# Designing a minibinder against ribosomal protein uL18

Target, large ribosomal subunit protein uL18: MVQSVSAIRRVSRLRRHARLRKKVSGTSERPRLVVNRSARHIHVQLVNDVTGTTVAAASSIEADVRGLQGDKKVRSVRVGQLIAERAKAAGINTVVFDRGGYTYGGRIAALADSVRENGLNF

Starting binder: MSLKERLEKKFDEILKKIEENPTLENFELIEGVVDEAAEDHEGDEEFEIAFEEMREDLPEVLEDLKKGRIEEFLELLKSNVEEFLENIEAIEQ

Predicted complex (target, then binder):
């Protein structure tokens, strides 16, 4: 079966994320802030890749976030606030941002801006 | 005219049709615009990524329509179109 040139050159989000993961790694001092999202919701985790553990997480499915009115970016900003608070409570001030293979725009950019505004460096 | 502006004009027309008559047939017009743009921009990796993201999101958007949740469907659809256009604009910058 022969695929078109365009089909051969397409990169799935999972394949793109695997490529990024080769260049992005988290530690206890600089955990990886990894993003995952659907059409409706956004999720973030702070991951220590050395130990394979999640240091903190936040999600738009949480009651306090899910109840917010407005577009998806409003909820993404709130998720950014929550993960920054939780990271700081865990003693984390610097992270490695991992956009999860997604375009750096829309909710991803809004989340990243919120995380920085609330005190995490990356 | 930028790609974002061209797509925005097409989506504005289609969104009016969908608001007036929220059917699968009219929803499929959105898929058609995305597919045409993807075909027209073969080889532009960042654009291809944005088109793929939009296509991957559309089935979830369609679920609200299939379940008769019309207001929720329209809200999510418009939000996803807006985010897609923002992504296109960011790539063009």
């Amino acid at each position: 079966m022969v695929q078109s040139v365009s089909a051969i050159r397409r990169v799935s989000r999972l394949r793109r994320h695997a490529r990024l993961r080769k260049k992005v790694s988290g530690t206890s001092e600089r955990p990886r802030l990894v993003v995952n999202r659907s059409a409706r919701h956004i999720h973030v985790q702070l991951v220590n890749d050395v130990t394979g553990t999640t240091v903190a997480a936040a999600s738009s499915i949480e009651a306090d976030v899910r109840g917010l009115q407005g577009d998806k970016k409003v909820r993404s900003v709130r998720v950014g606030q929550l993960i920054a608070e939780r990271a700081k409570a865990a003693g984390i001030n610097t992270v490695v941002f991992d956009r999860g293979g997604y375009t750096y725009g829309g909710r991803i950019a809004a989340l990243a801006d919120s995380v920085r505004e609330n005190g995490l460096n990356f | 005219m930028s790609l974002k502006e061209r797509l925005e004009k097409k989506f504005d027309e289609i969104l009016k049709k969908i608001e007036e008559n929220p059917t699968l047939e009219n929803f499929e017009l959105i898929e058609g615009v995305v597919d045409e743009a993807a075909e027209d921009h073969e080889g532009d990796e960042e654009f291809e990524i944005a088109f793929e993201e939009m296509r991957e999101d559309l089935p979830e958007v369609l679920e609200d329509l299939k379940k008769g949740r019309i207001e929720e469907f329209l809200e999510l659809l418009k939000s996803n179109v807006e985010e897609f256009l923002e992504n296109i604009e960011a790539i063009e910058q």

All structures and binding outcomes here are computed predictions, not measurements.

## Helix 3 and the target's arginines

Round 1 pairs p.Asp57Tyr in binder helix 3 with p.Leu76Thr in helix 4. Asp57 forms a salt bridge with target Arg37 and touches Ala39, while Leu76 rests against target Arg40. At a quick pass, the pair seems to hurt predicted binding badly. No reliable pose emerges; lost charge pairing and poorer packing are both plausible causes.

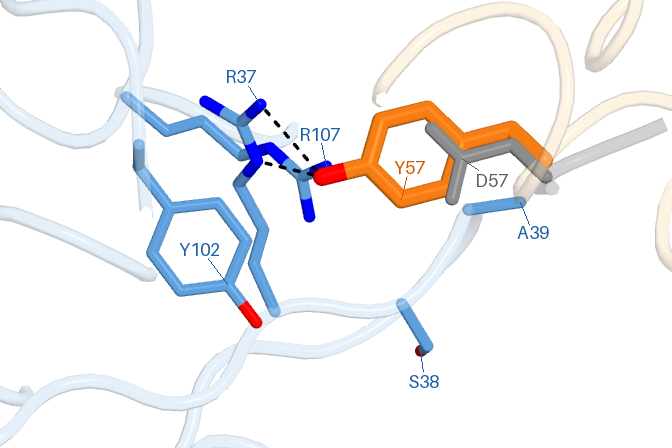
p.Asp57Tyr, with the old side chain gray, the new one orange, and target residues including Arg37 and Ala39 blue. Here and below, any dashes link polar atoms that lie close in one sampled model; some don't hold up in repeat predictions, and the text doesn't count them.

Round 2 tries p.Ile49Tyr and p.Glu60Trp. Ile49 leans on target Arg16, and Glu60 engages target Arg40 and the Ala39 backbone. This is likely a major setback for modelled binding. The binder cannot be placed confidently, perhaps because two aromatic side chains crowd the interface.

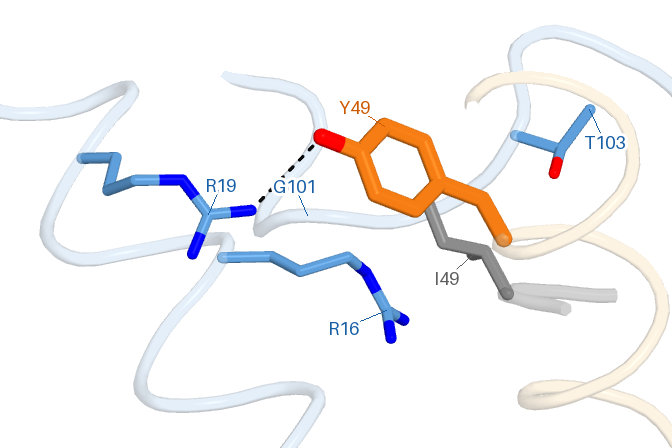
p.Ile49Tyr near target Arg16, Arg19 and Thr103.

Round 3 combines p.Glu53Arg and p.Asp64Phe. Glu53 contacts target Arg37, Tyr102 and Thr103; Asp64 pairs with target Arg40. The short version: much worse predicted binding. The pose is uncertain, but removing two acids and adding a positive charge probably suits these arginines poorly.

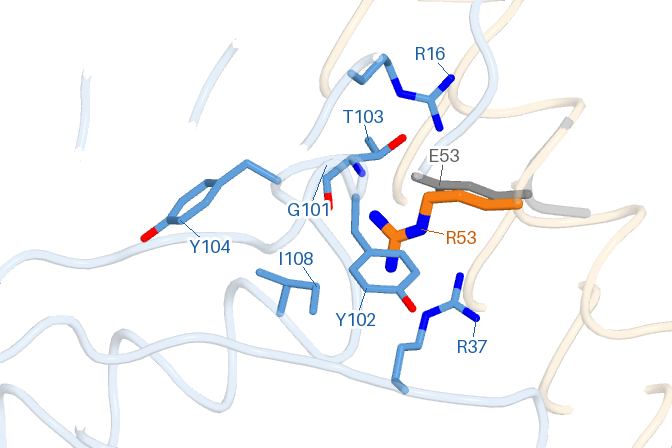
p.Glu53Arg overlaid on the earlier pose, with target Arg37, Tyr102 and Thr103.

Round 4 makes p.Glu56His, p.Asp57Ile and p.Glu60Gln. Glu56 grazes target Arg13, while the other two acids pair with target Arg37 and Arg40. The trio seems to hurt predicted binding severely. No dependable pose results, plausibly because so much complementary charge disappears.

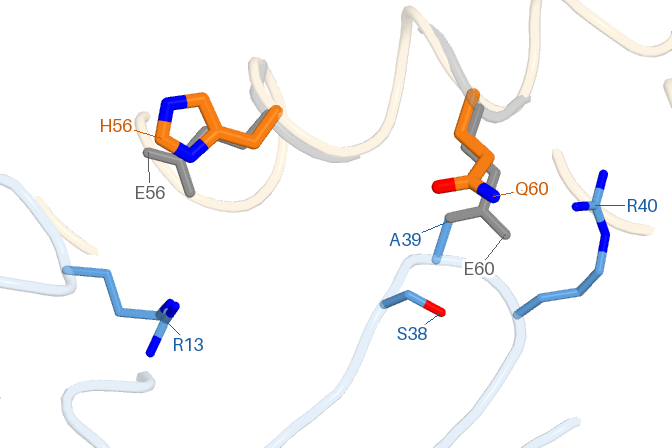
p.Glu60Gln and p.Glu56His overlaid on the earlier pose, with target Arg13 and Arg40.

## Around target Arg37 and the interface rim

Round 5 introduces p.His41Thr, p.Glu53Gln and p.Glu83Asp. His41, in helix 2, has no steady contact. Glu53 bridges to target Arg37, and Glu83, in helix 4, to target Lys72 and Arg107. The set is likely an improvement in modelled binding and becomes the working design.

Gln53 gives up its salt bridge but keeps target Tyr102 and the Thr103 backbone. The shorter Asp83 now pairs with target Arg37 while still hydrogen-bonding to the Arg107 backbone, and binder Asp57 and Asn80 gain hydrogen bonds to the target's Ala39 backbone. This rearrangement may explain the gain, though no single mutation can be credited.

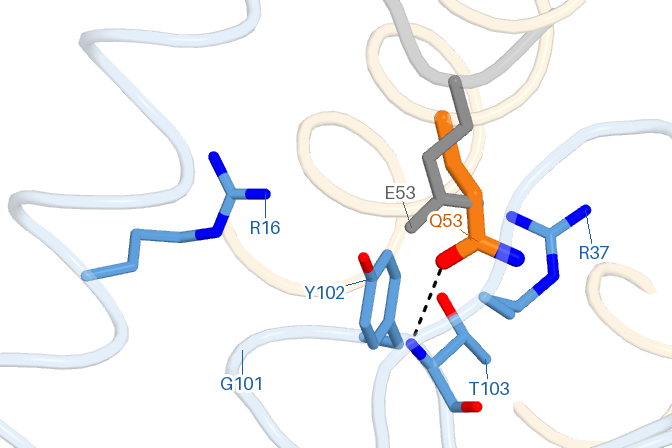
p.Glu53Gln beside target Arg37, Tyr102 and Thr103.

Round 6 tests p.Arg55Asp and p.Glu86Thr. Arg55 lies against the like-charged target Arg9; Glu86 bridges target Lys72 and Lys73. In short, expect much worse binding. Asp55 pairs with Arg9, but Thr86 loses both lysine bridges, and hydrogen bonds to the target's Ala39 and Arg107 backbones disappear. Those losses apparently outweigh the new pair.

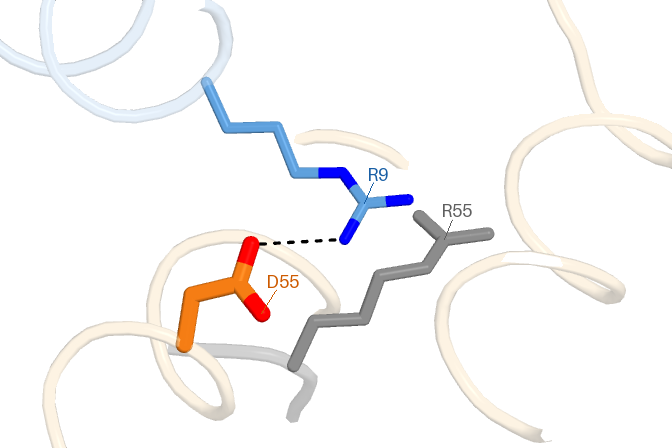
p.Arg55Asp beside target Arg9.

Round 7 brings p.Glu56Ile and p.Glu82Gln, replacing acids that touch target Arg10 and Lys72, respectively. On a quick look, they seem to hurt predicted binding. Ile56 settles against target Arg9, Gln82 loses contact, and binder Asp83 releases the target's Arg107 backbone, possibly loosening helix 4.

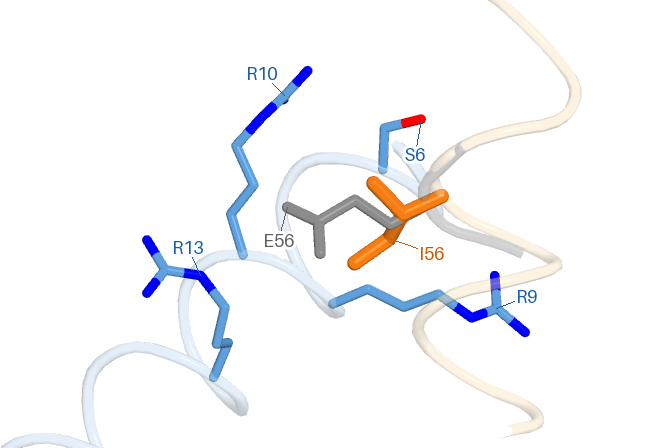
p.Glu56Ile among target Arg9, Arg10 and Arg13.

Round 8 applies p.Glu46Asp, p.Gln53Glu and p.Leu76Ala. Glu46 pairs with target Arg99, Gln53 meets target Tyr102 and Thr103, and Leu76 touches target Arg40. This is likely a large setback for computed binding. Glu53 regains its bridge to target Arg37, but Asp46 makes no lasting contact and Ala76 hardly reaches Arg40. Binder Asp57 and Asn80 also release the target's Ala39 backbone, which may contribute.

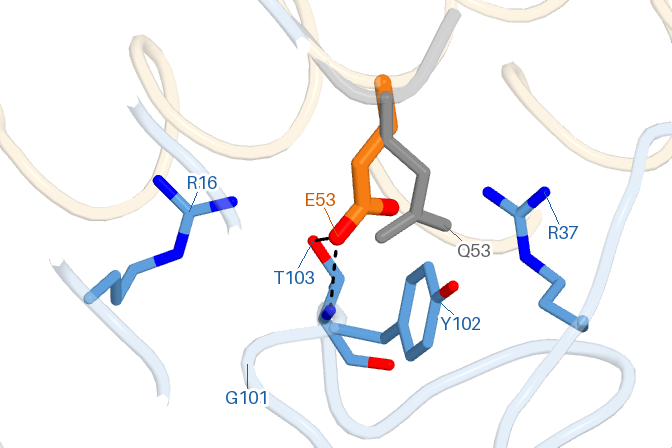
p.Gln53Glu with target Arg37, Tyr102 and Thr103.

Round 9 makes p.Glu31Trp, at a helix 2 position without steady contact, and p.Val61Ala, where valine brushes target Ala39. The short version: worse predicted binding. Neither new residue engages the target, and binder Asn80 leaves Ala39, so Val61 may support that contact indirectly.

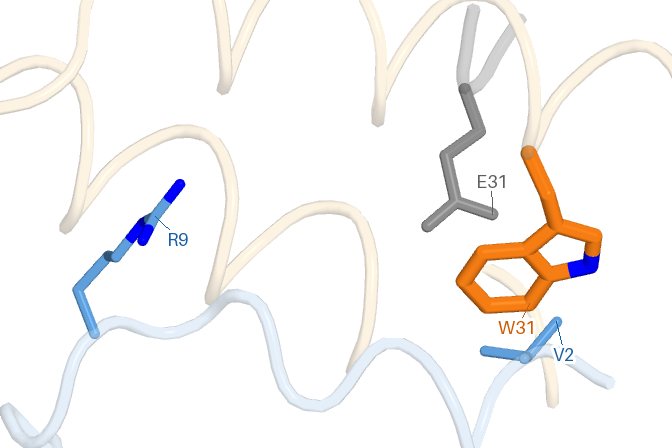
p.Glu31Trp with target Val2 and Arg9.

Round 10 couples p.Pro59Met with p.Glu82Gln. Pro59 skims target Ser6, and Glu82 touches target Lys72. Together they seem to hurt modelled binding. Met59 packs against Ser6, but salt bridges to target Arg19 and Arg40 are lost. As in round 7, Gln82 disengages and Asp83 loses its hydrogen bond to target Arg107, hinting that Glu82 helps seat helix 4.

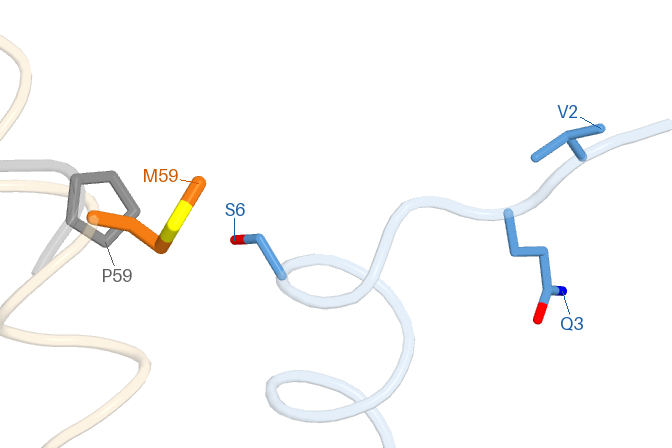
p.Pro59Met near target Val2, Gln3 and Ser6.

## The target's lysine pair and glycine-rich loop

Round 11 changes helix 4 with p.Asp83Phe, p.Glu86Asp and p.Asn87Glu. Asp83 holds target Arg37 and Arg107, Glu86 the two lysines, and Asn87 the target's Gly106 backbone. This is likely a severe setback for predicted binding. No trustworthy pose remains. Phenylalanine cannot reproduce aspartate's polar contacts, which may be part of the reason.

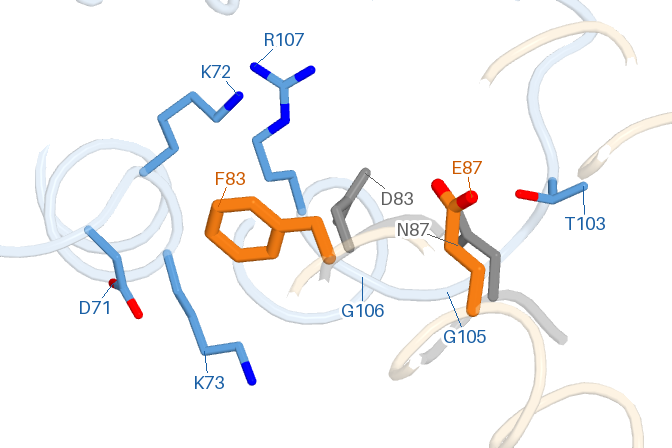
p.Asp83Phe and p.Asn87Glu near target Lys72, Gly106 and Arg107.

Round 12 shortens two side chains with p.Ile49Val and p.Glu86Asp. Ile49 touches target Arg16, Tyr102 and Thr103; Glu86 contacts target Lys72, Lys73 and Gly106. In brief, predicted binding is better, and both mutations join the working design. Val49 keeps the same partners, Asp86 retains Lys73 and Gly106, and binder Glu46 loses target Arg99. These contacts do not explain the gain.

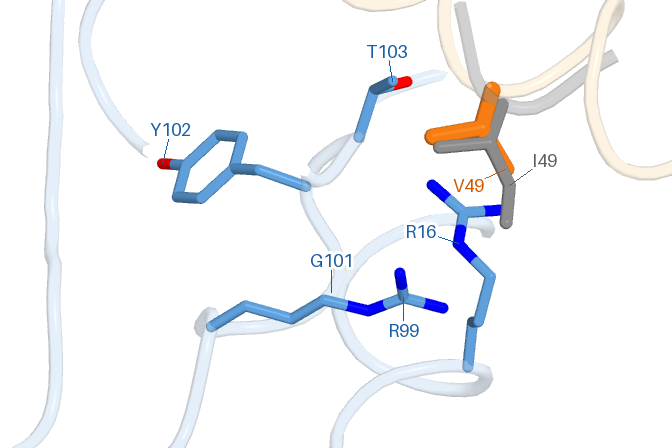
p.Ile49Val among target Arg16, Tyr102 and Thr103.

Round 13 tries p.Asp40Glu and p.Ser79Asp. Asp40, in helix 2, has no stable target partner, while Ser79 touches target Lys72. The pair seems to help predicted binding and is carried forward. Glu40 remains out of contact, and Asp79 still touches Lys72. Extra negative charge near a lysine may help, although no new salt bridge appears.

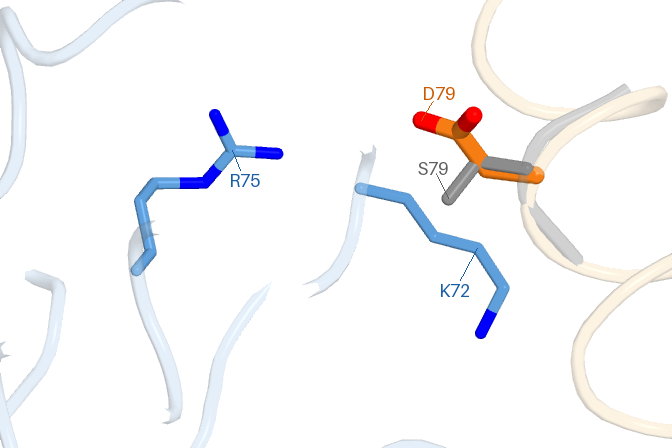
p.Ser79Asp near target Lys72 and Arg75.

## Packing and charge along helices 3 and 4

Round 14 combines p.Val61Thr and p.Leu76Phe. Val61 grazes target Ala39, and Leu76 lies on target Arg40. This is likely a major setback for modelled binding. Phe76 spreads across target Ala39, Arg40 and Lys72, Thr61 loses contact, and binder Asp57 and Glu60 lose their hydrogen bonds to Ala39. The ring may gain packing at the cost of polar fit.

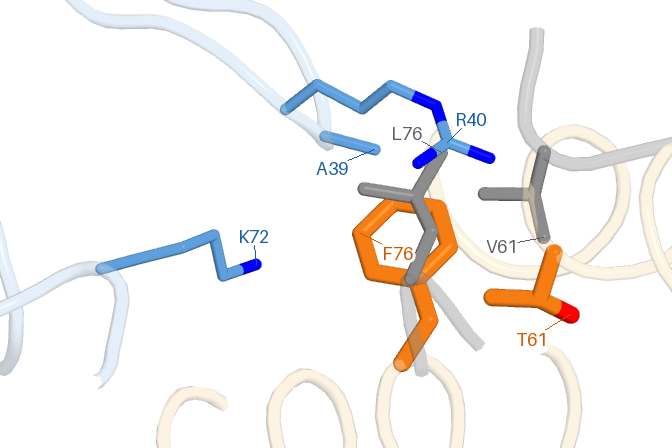
p.Leu76Phe and p.Val61Thr with target Ala39, Arg40 and Lys72.

Round 15 makes p.Ile18Val, at a noncontacting helix 1 position, and p.Val49Ile, where valine touches target Arg16 and Tyr102. The short version: likely no change in computed binding, so the working design stays. Ile49 adds target Thr103, and salt bridges to target Arg16 and Arg99 return elsewhere. Position 49 apparently accepts either branched side chain.

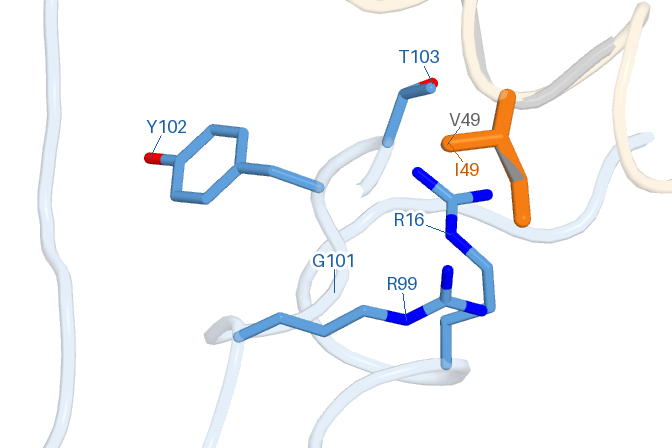
p.Val49Ile beside target Arg16, Tyr102 and Thr103.

Round 16 introduces p.Asp64Thr, p.Asp83Ala and p.Asn87Leu. Asp64 pairs with target Arg40, Asp83 with target Arg37 and Arg107, and Asn87 hydrogen-bonds to target Gly106. At a quick pass, they seem to hurt predicted binding greatly. The complex has no convincing pose, plausibly because none of the replacements can recreate those interactions.

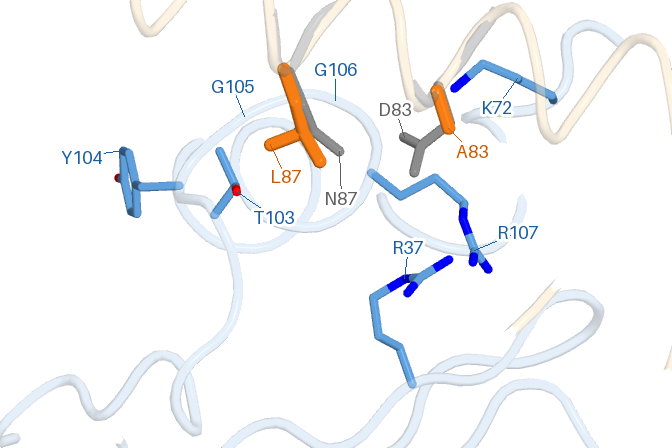
p.Asp83Ala and p.Asn87Leu overlaid on the earlier pose, with target Arg37, Gly106 and Arg107.

Round 17 tests p.Gln53Glu, p.Lys67Glu and p.Leu76Asn. Gln53 contacts target Arg37, Tyr102 and Thr103, Lys67 has no steady partner, and Leu76 touches target Arg40. The set is likely a large setback for predicted binding. Glu53 bridges to Arg37, Asn76 hydrogen-bonds to target Lys72, and binder Asp79 approaches the like-charged target Asp71. Hydrogen bonds to target Ala39 vanish as in round 8, a possible shared cause, but both rounds alter positions 53 and 76 together.

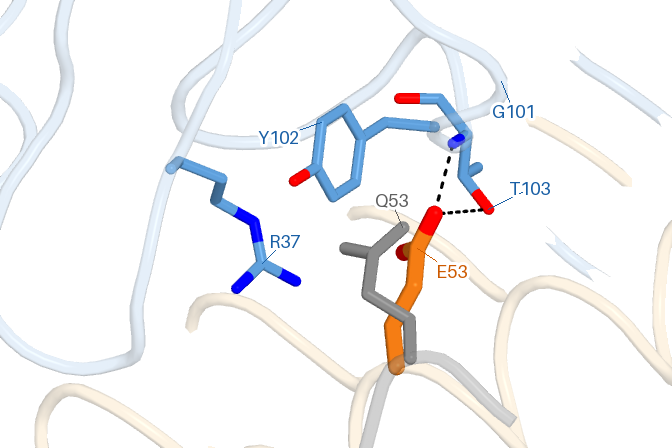
p.Gln53Glu near target Arg37, Tyr102 and Thr103.

Round 18 applies p.Val49Glu and p.Glu63Pro. Val49 rests on target Arg16 and Tyr102, and Glu63 skims target Arg40. In short, expect far worse binding. Glu49 gains bridges to target Arg13 and Arg16, but binder Glu60 loses its bridge to Arg40. Proline lacks the backbone hydrogen that helices rely on and may distort helix 3.

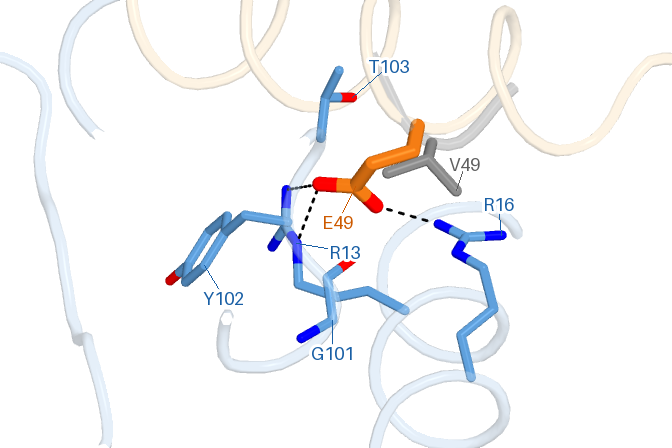
p.Val49Glu among target Arg13, Arg16 and Tyr102.

Round 19 pairs p.Glu46Asp with p.Asp83Leu. Glu46 now only brushes target Thr103, whereas Asp83 bridges target Arg37 and Arg107. The mutations seem to hurt modelled binding severely. No reliable pose is found, as in both earlier rounds that make position 83 nonpolar, suggesting that its carboxylate matters.

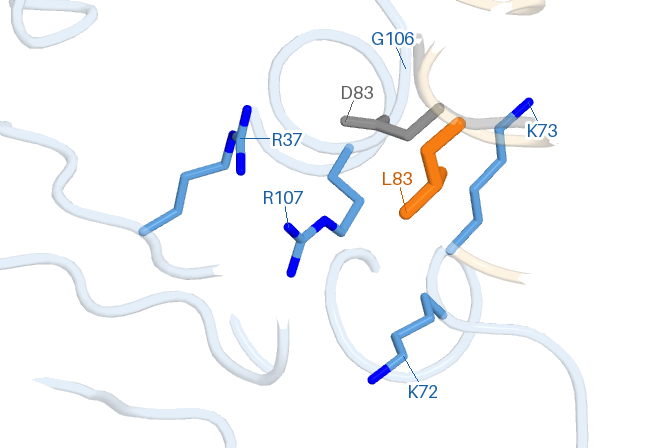
p.Asp83Leu near target Arg37, Lys72 and Arg107.

## The whole interface

The best design comes from round 13 and is predicted to bind far better than the start, with a confidently modelled interface. It carries p.Asp40Glu, p.His41Thr, p.Ile49Val, p.Glu53Gln, p.Ser79Asp, p.Glu83Asp and p.Glu86Asp.

Final binder: MSLKERLEKKFDEILKKIEENPTLENFELIEGVVDEAAEETEGDEEFEVAFEQMREDLPEVLEDLKKGRIEEFLELLKDNVEDFLDNIEAIEQ

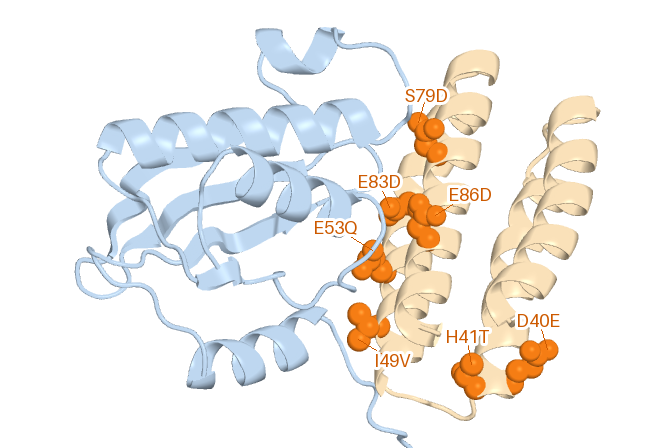
The final complex, with the target pale blue, the binder pale orange and side chains that differ from the start as orange spheres.

The predictions favor an acidic face on helices 3 and 4 that also hydrogen-bonds to the target's loop backbones. Binder Asp57 and Asp83 share target Arg37, with Asp83 also holding target Arg107. Binder Glu60 and Asp64 meet target Arg40, and acids at 79, 82 and 86 face the target's Lys72–Lys73 pair. The neutral amides of binder Gln53, Asn80 and Asn87 suit the backbones of target Thr103, Ala39 and Gly106, respectively. For packing, the models favor valine or isoleucine at 49 and leucine at 76.

Because every round combines mutations, these preferences are inferences. They argue against nonpolar residues at 57 or 83, aromatic bulk at 49, 60 or 76, proline at 63, and any new salt bridge that costs the hydrogen bonds to target Ala39.